Scientist: The target is small ribosomal subunit protein uS9 from Bacteroidota.

Target sequence: METIINAVGRRKAAVARVYLFKAVSSTPSILINGRNLDQYFPIKELAAKVTDPINTVETGKNYDVKITVNGGGLKGQAEAIRMGISRALVKANADDRKPLKEKKFLTRDAREVERKKFGKRKARRSTQFSKR

Starting minibinder: SEEAARDKAIVEEMWALYAEVMEPGADIKKVVRRQIRLAEKLAKKFPSLSRALQRLREAARGGSKAEMREAVEEIMIKSHEAVRRAIERRARQ

Predicted complex (target, then binder):
Amino acid sequence: METIINAVGRRKAAVARVYLFKAVSSTPSILINGRNLDQYFPIKELAAKVTDPINTVETGKNYDVKITVNGGGLKGQAEAIRMGISRALVKANADDRKPLKEKKFLTRDAREVERKKFGKRKARRSTQFSKR
Amino acid sequence: SEEAARDKAIVEEMWALYAEVMEPGADIKKVVRRQIRLAEKLAKKFPSLSRALQRLREAARGGSKAEMREAVEEIMIKSHEAVRRAIERRARQ
Repeated sequence: METIINAVGRRKAAVARVYLFKAVSSTPSILINGRNLDQYFPIKELAAKVTDPINTVETGKNYDVKITVNGGGLKGQAEAIRMGISRALVKANADDRKPLKEKKFLTRDAREVERKKFGKRKARRSTQFSKR
Repeated sequence: SEEAARDKAIVEEMWALYAEVMEPGADIKKVVRRQIRLAEKLAKKFPSLSRALQRLREAARGGSKAEMREAVEEIMIKSHEAVRRAIERRARQ
């Protein structure tokens, strides 16, 4: 197995990092901060936010989903996870974008790029050898 | 099997430790040391983890917070895949 599909979802102060792995069984699993879904979100309305994007697309059943989430309250975390799962599913299969967008699960935002793209310019470089 | 369940439990704990190390007030070095202990258990069975484990140990000794967090993530992902692939191979036998 080579490529790991991952994405970040954000809501208020909550940040969720979502990783998709090919499912090893016919029943995909969800792990959040090392706990199963019902342990992490015993309130059904919050747990449903996690499963909604998975149930919206045909390909959702193909993945075991692993999540780390930090910051915010539980509702914000569930919404950050929903966005993160949705973005990861789109990375895995671009055809999943339309149904997820129609449900507003990809709505988020512009905040993703600025700081790190530039701060991570360790590799910026240009044409190396010859200076212009 | 019992061995596979034990390996999966180790990987699940690695995911919990990764979430912990990302908390703003985390004692990052303490978390990294715990992750090293878990990784050592799996590396006995999965030699492919050796480089990631070495990088985690090096990060623990002198790495920045970012380097430690990256090393914790790397060993977690590689351990998850090693265990998943082992379970998948056994299911085909």

Colleague: Each effect rests on a computer model's assessment of the interface, so structures and outcomes alike are predicted, not measured.

Scientist: What happens on mutating glutamate 81 to leucine, in the binder's fourth helix?

Colleague: It is predicted to be beneficial, and the variant becomes the running best. Both side chains lie against target Ile4 and Phe21, but leucine probably suits that nonpolar patch better than a carboxylate does. Binder Arg84 also gains a hydrogen bond to the backbone of target Lys22.

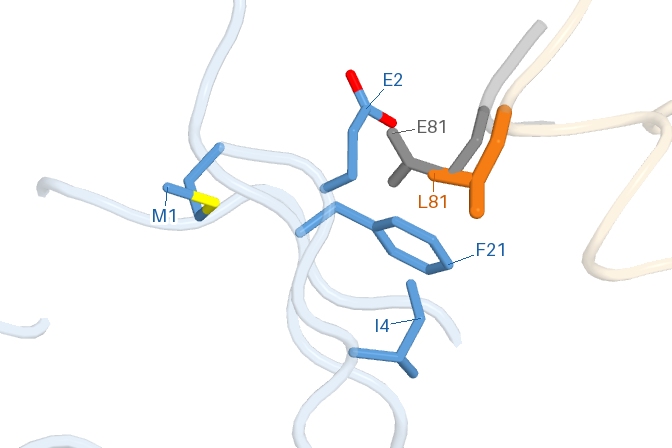
Glutamate 81 to leucine near target Ile4 and Phe21, with the old side chain gray, the new one orange and target residues blue. Dashes in these pictures mark polar contacts in a single prediction; the text counts only contacts that most of the models share.

Scientist: And glutamate 73 to phenylalanine, in the same helix?

Colleague: That gives a much poorer predicted binder. Glu73 hydrogen-bonds to target Tyr19, which a phenylalanine side chain cannot do in the same way. That loss may be the cause, but the variant has no reliable placement to inspect.

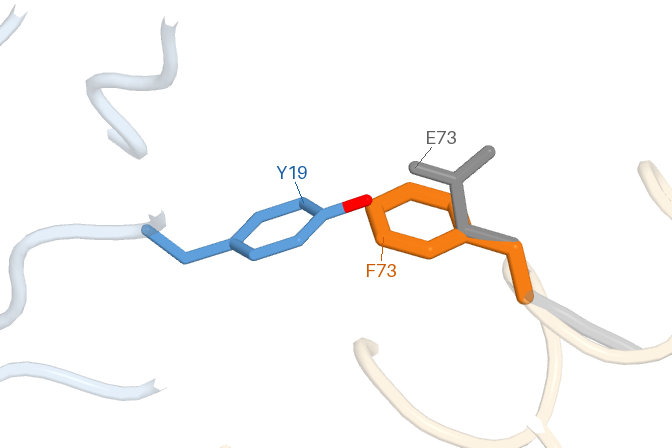
Glutamate 73 to phenylalanine, overlaid on the earlier pose beside target Tyr19.

Scientist: What about glutamate 12 to glutamine, in the first helix, with leucine 81 to lysine?

Colleague: The pair is predicted to be strongly deleterious. Binder Glu12 rests on target Leu31, and Leu81 on target Ile4 and Phe21, but the variant's docking is uncertain. Returning a charge to the nonpolar patch could hurt, though neither mutation is isolated.

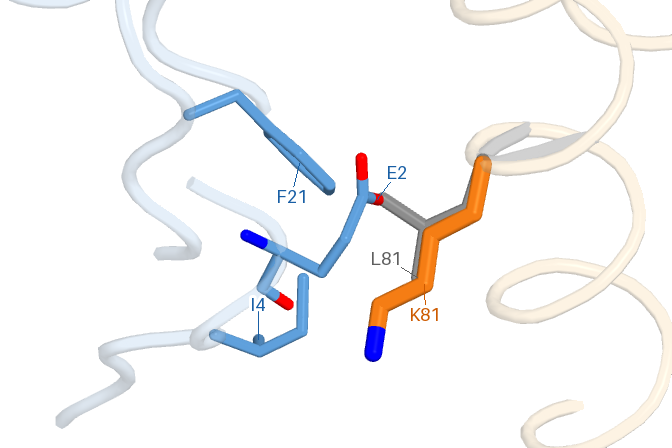
Leucine 81 to lysine, overlaid on the earlier pose near target Ile4 and Phe21.

Scientist: How does glutamate 23 to arginine, in a binder loop, fare with arginine 84 to leucine, in the fourth helix?

Colleague: It is a poorer predicted binder. Arg23 only grazes target Asn70, where glutamate makes a hydrogen bond. Leu84 keeps target Val24 but loses Phe21 and the bond to the Lys22 backbone. Either mutation could be responsible.

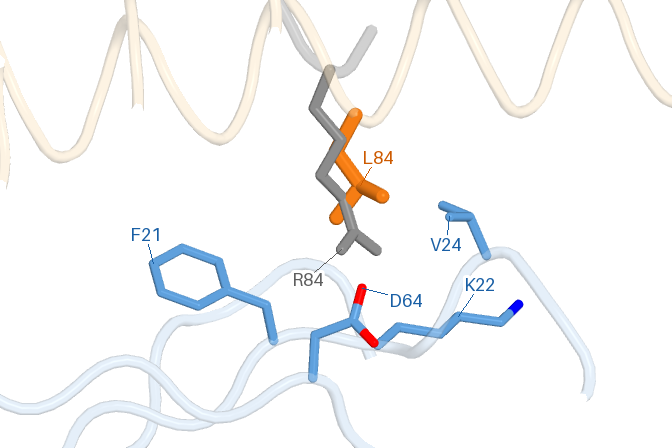
Arginine 84 to leucine near target Phe21, Lys22 and Val24.

Scientist: Suppose we mutate alanine 19 to glycine, in the first helix?

Colleague: The predicted effect is strongly deleterious. Ala19 nestles against target Asn33 and Thr68, and its backbone hydrogen-bonds to target Asn70. With glycine, no dependable complex emerges. Removing the methyl group may cost both packing and helix stability.

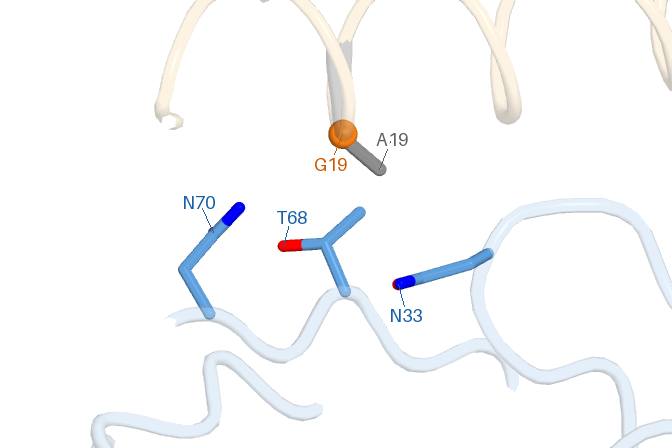
Alanine 19 to glycine, overlaid on the earlier pose by target Asn33, Thr68 and Asn70.

Scientist: And alanine 19 to glutamate?

Colleague: Also a far poorer predicted binder, with no trustworthy placement. A long, charged side chain probably fits badly where the methyl meets target Asn33 and Thr68. Together with glycine, this suggests a site sized for alanine.

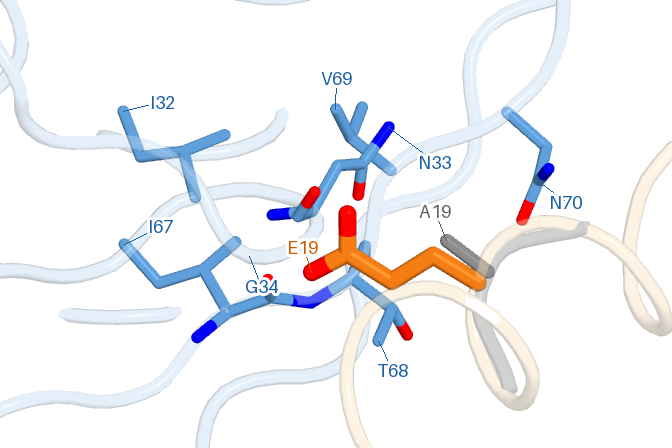
Alanine 19 to glutamate, overlaid on the earlier pose among target Asn33, Thr68 and Asn70.

Scientist: What of glutamate 73 to leucine with isoleucine 77 to valine, both in the fourth helix?

Colleague: They are predicted to be highly deleterious, leaving the docking unresolved. Leucine cannot keep the hydrogen bond to target Tyr19, and valine offers less surface where isoleucine covers target Ile4 and Tyr19. Both may contribute.

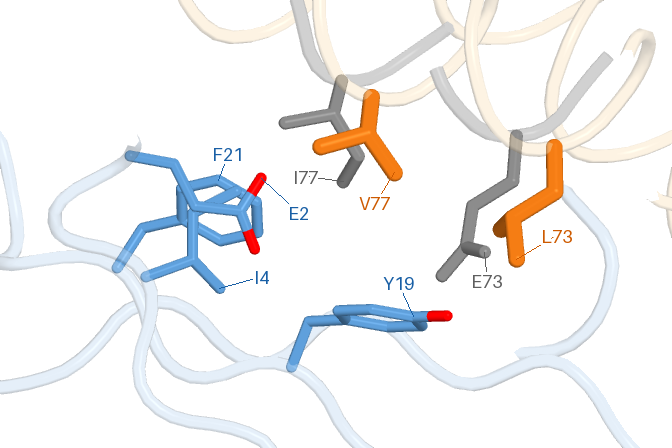
Isoleucine 77 to valine and glutamate 73 to leucine near target Ile4, Tyr19 and Phe21.

Scientist: And tyrosine 18 to lysine, in the first helix, with glutamate 73 to aspartate?

Colleague: This variant is a much poorer predicted binder and cannot be placed with confidence. Binder Tyr18 normally leans on target Thr68. Lysine removes that ring, while aspartate keeps the charge at 73 but may be too short to reach target Tyr19.

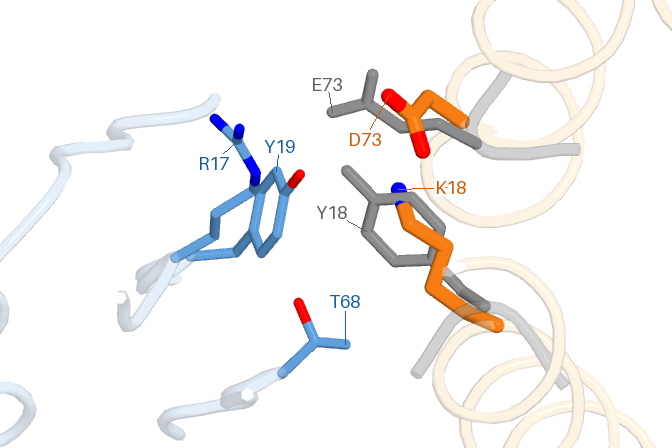
Tyrosine 18 to lysine and glutamate 73 to aspartate near target Arg17, Tyr19 and Thr68.

Scientist: What does glutamate 12 to asparagine do?

Colleague: It is predicted to be strongly beneficial, and joins Leu81 in the running best. Old and new residues both touch target Leu31, and binder His80 loses its contact with target Lys66, so the contacts do not explain the gain. A shorter, uncharged polar group may simply sit more comfortably here.

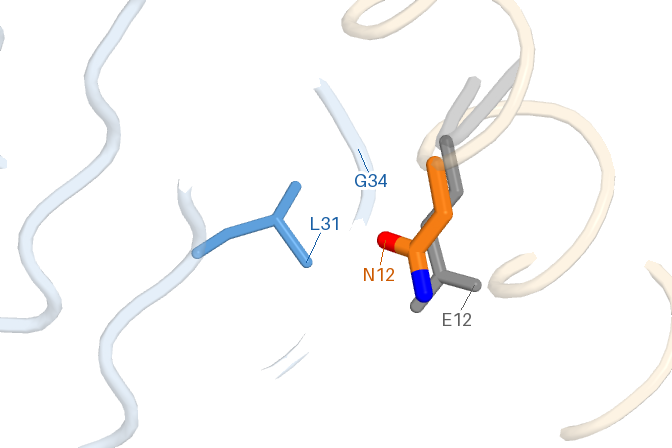
Glutamate 12 to asparagine beside target Leu31 and Gly34.

Scientist: On that background, how does alanine 19 to glycine fare?

Colleague: Again it makes a far poorer predicted binder. Glycine scarcely reaches target Asn33 and loses both the packing on target Thr68 and the backbone bond to Asn70. Binder Glu23 loses its bond to Asn70 too, suggesting that alanine helps seat the neighboring loop.

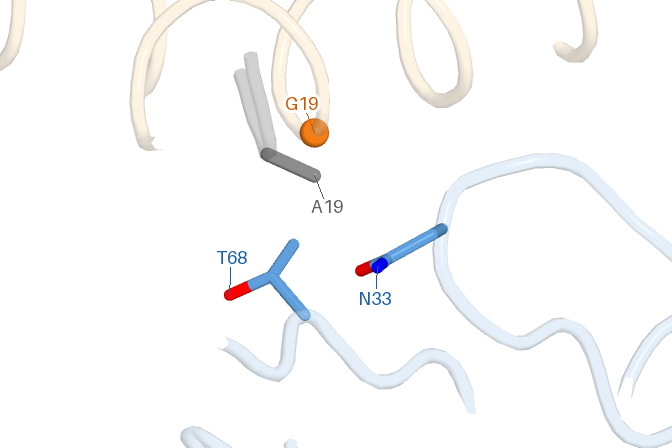
Alanine 19 to glycine beside target Asn33 and Thr68.

Scientist: What about glutamate 23 to phenylalanine, plus glutamate 74 to lysine in the fourth helix?

Colleague: That combination is predicted to be strongly deleterious. Phe23 still touches target Asn70, without the hydrogen bond. Binder Ala19 loses its hold on target Thr68 and Asn70, and binder Tyr18 its packing against target Tyr19. Position 74 has no consistent contact either way, so 23 is the likelier cause, though unproven.

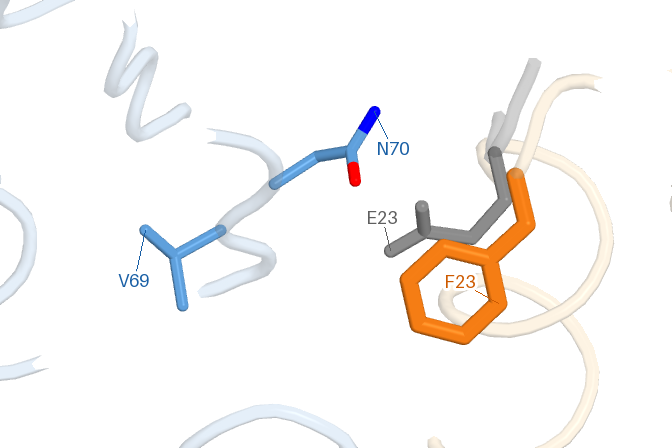
Glutamate 23 to phenylalanine beside target Val69 and Asn70.

Scientist: And tyrosine 18 to glutamate with isoleucine 77 to lysine?

Colleague: A much poorer predicted binder results, with no reliable docking. In the running best, Tyr18 hydrogen-bonds to target Tyr19 and lies against it and Thr68, while Ile77 covers target Ile4 and Tyr19. Charges are probably costly to bury around that ring.

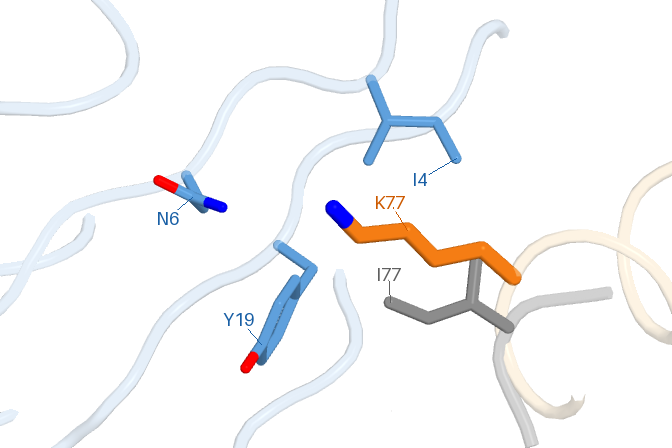
Isoleucine 77 to lysine near target Ile4, Asn6 and Tyr19.

Scientist: How about tyrosine 18 to leucine, with arginine 51 to lysine in the third helix?

Colleague: Together they are predicted to be deleterious. Leucine keeps the contact with target Thr68 but gives up both packing and hydrogen bonding with target Tyr19. That plausibly matters more than position 51, where neither residue steadily meets the target.

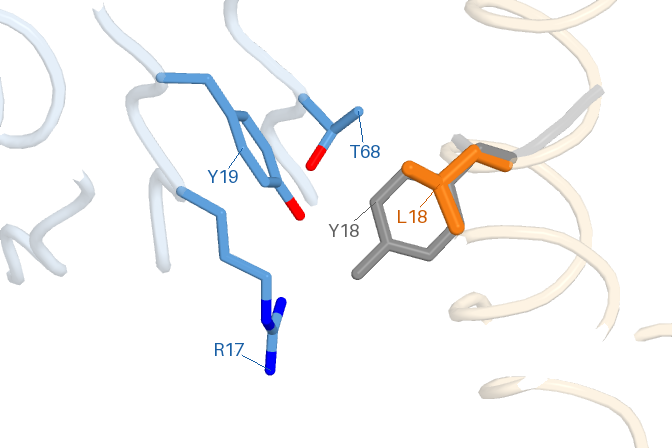
Tyrosine 18 to leucine near target Arg17, Tyr19 and Thr68.

Scientist: What follows from asparagine 12 to leucine?

Colleague: It is a far poorer predicted binder. The binder docks differently, with Leu12 against target Val24 instead of Leu31. An added hydrophobic group may favor a competing arrangement, even where the original neighbor is itself nonpolar.

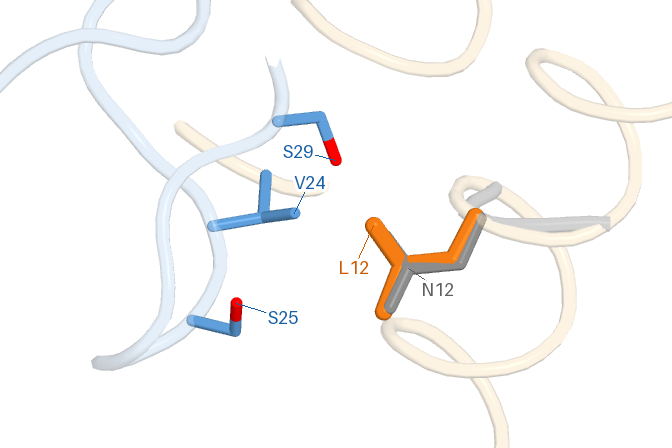
Asparagine 12 to leucine near target Val24, Ser25 and Ser29, with the old binder overlaid on the new pose.

Scientist: And tryptophan 15 to tyrosine, in the first helix, with arginine 84 to glutamine?

Colleague: The pair is predicted to be roughly neutral, so the running best stays. Tyr15 keeps target Leu31 and Lys66 but loses Tyr19, Phe21 and Thr68. Gln84 stays on target Val24 and trades a salt bridge with Glu2 for a bond to the Lys22 backbone. New contacts, including binder Met76 on target Tyr19, may compensate.

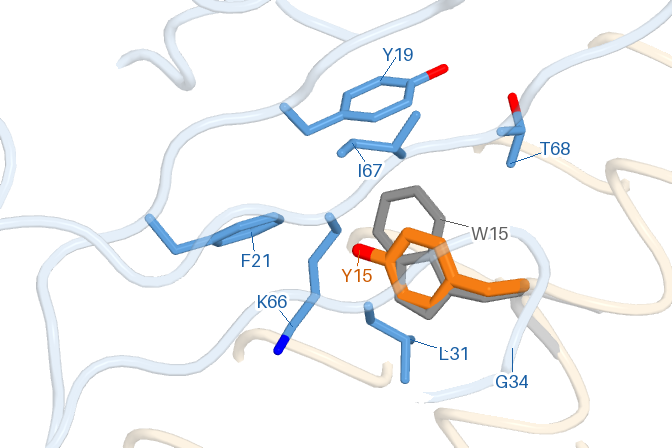
Tryptophan 15 to tyrosine among target Tyr19, Phe21, Leu31, Lys66 and Thr68.

Scientist: What about glutamate 23 to histidine?

Colleague: That is predicted to be deleterious. Histidine only brushes target Asn70, whereas glutamate packs against it and hydrogen-bonds. The flexible carboxylate probably meets that amide more easily than a ring can.

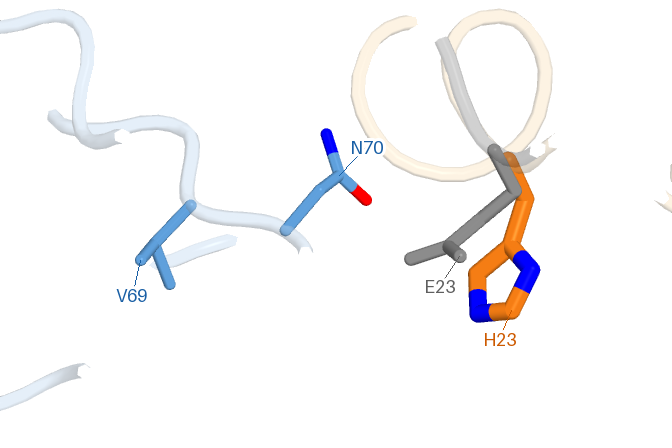
Glutamate 23 to histidine beside target Val69 and Asn70.

Scientist: And alanine 16 to glycine, in the first helix?

Colleague: It is essentially neutral in the prediction and is not kept. Either residue hardly meets target Asn33 and Gly34, so this methyl seems to contribute little, unlike that of binder Ala19.

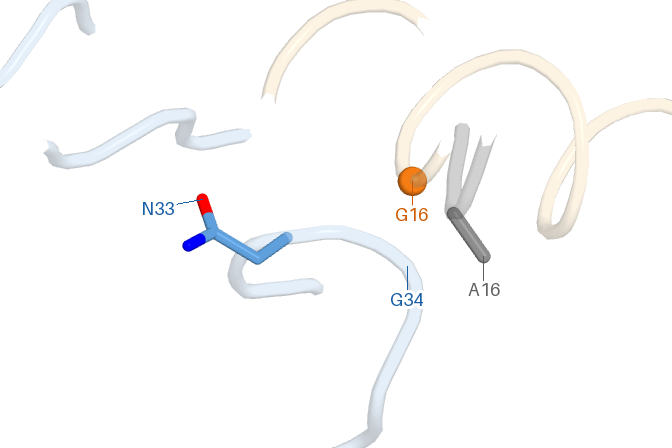
Alanine 16 to glycine near target Asn33 and Gly34.

Scientist: How does tyrosine 18 to histidine fare with glutamate 88 to glutamine, in the fourth helix?

Colleague: It is a better predicted binder, and both mutations are kept. His18 still rests on target Thr68 and now hydrogen-bonds to it, leaving target Tyr19, which binder Met76 now touches. Gln88 settles against target Val24, which glutamate only skims. The gain comes despite binder Ala19 and Glu23 losing their bonds to target Asn70, and neither mutation can take sole credit.

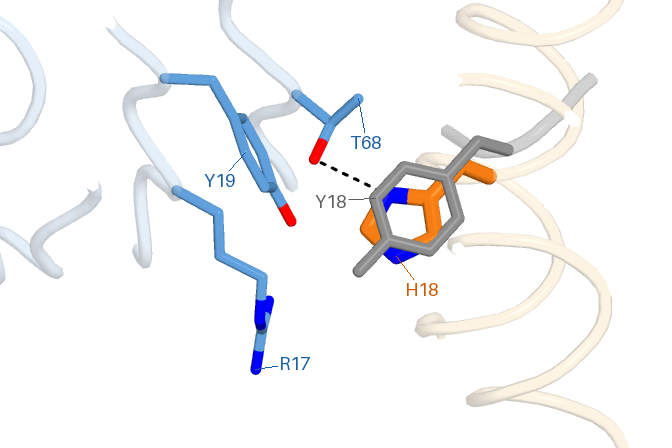
Tyrosine 18 to histidine near target Arg17, Tyr19 and Thr68.

Scientist: Which variant is best overall?

Colleague: The one carrying Asn12, His18, Leu81 and Gln88, a far better predicted binder than the start, with a confidently modelled interface.

Its sequence: SEEAARDKAIVNEMWALHAEVMEPGADIKKVVRRQIRLAEKLAKKFPSLSRALQRLREAARGGSKAEMREAVEEIMIKSHLAVRRAIQRRARQ

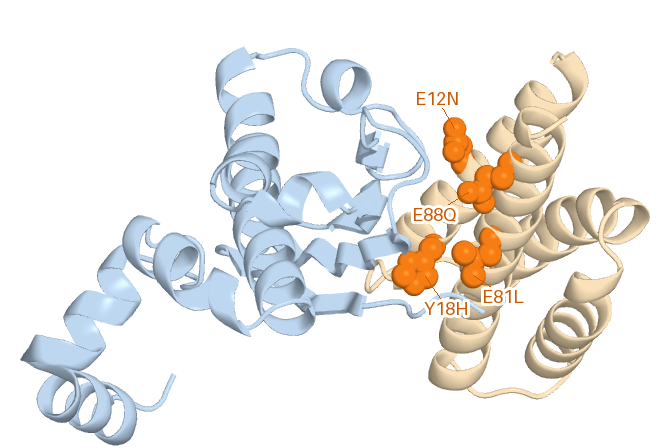
The final complex, with the target pale blue, the binder pale orange and side chains that differ from the start as orange spheres.

Scientist: So what does this target want from a binder?

Colleague: The predictions favor two helices covering the target's strands, with largely nonpolar packing around target Ile4, Tyr19 and Phe21. Binder Trp15, Met76, Ile77, His80 and Leu81 supply it, although tyrosine at 15 is tolerated alongside glutamine at 84. Against target Asn33 and Thr68, they favor a small alanine at 19.

Around that core they prefer polar binder residues: Asn12 by target Leu31, Glu73 bonding to target Tyr19, Glu23 by target Asn70, and His18 with Gln88, reaching target Thr68 and Val24. Binder Arg84 adds salt bridges to target Glu2 and Asp64.

They disfavor glycine or glutamate at 19, leucine at 12, histidine at 23 and phenylalanine at 73. Charges at 18, 77 and 81 also look best avoided, though most of that evidence comes from paired mutations.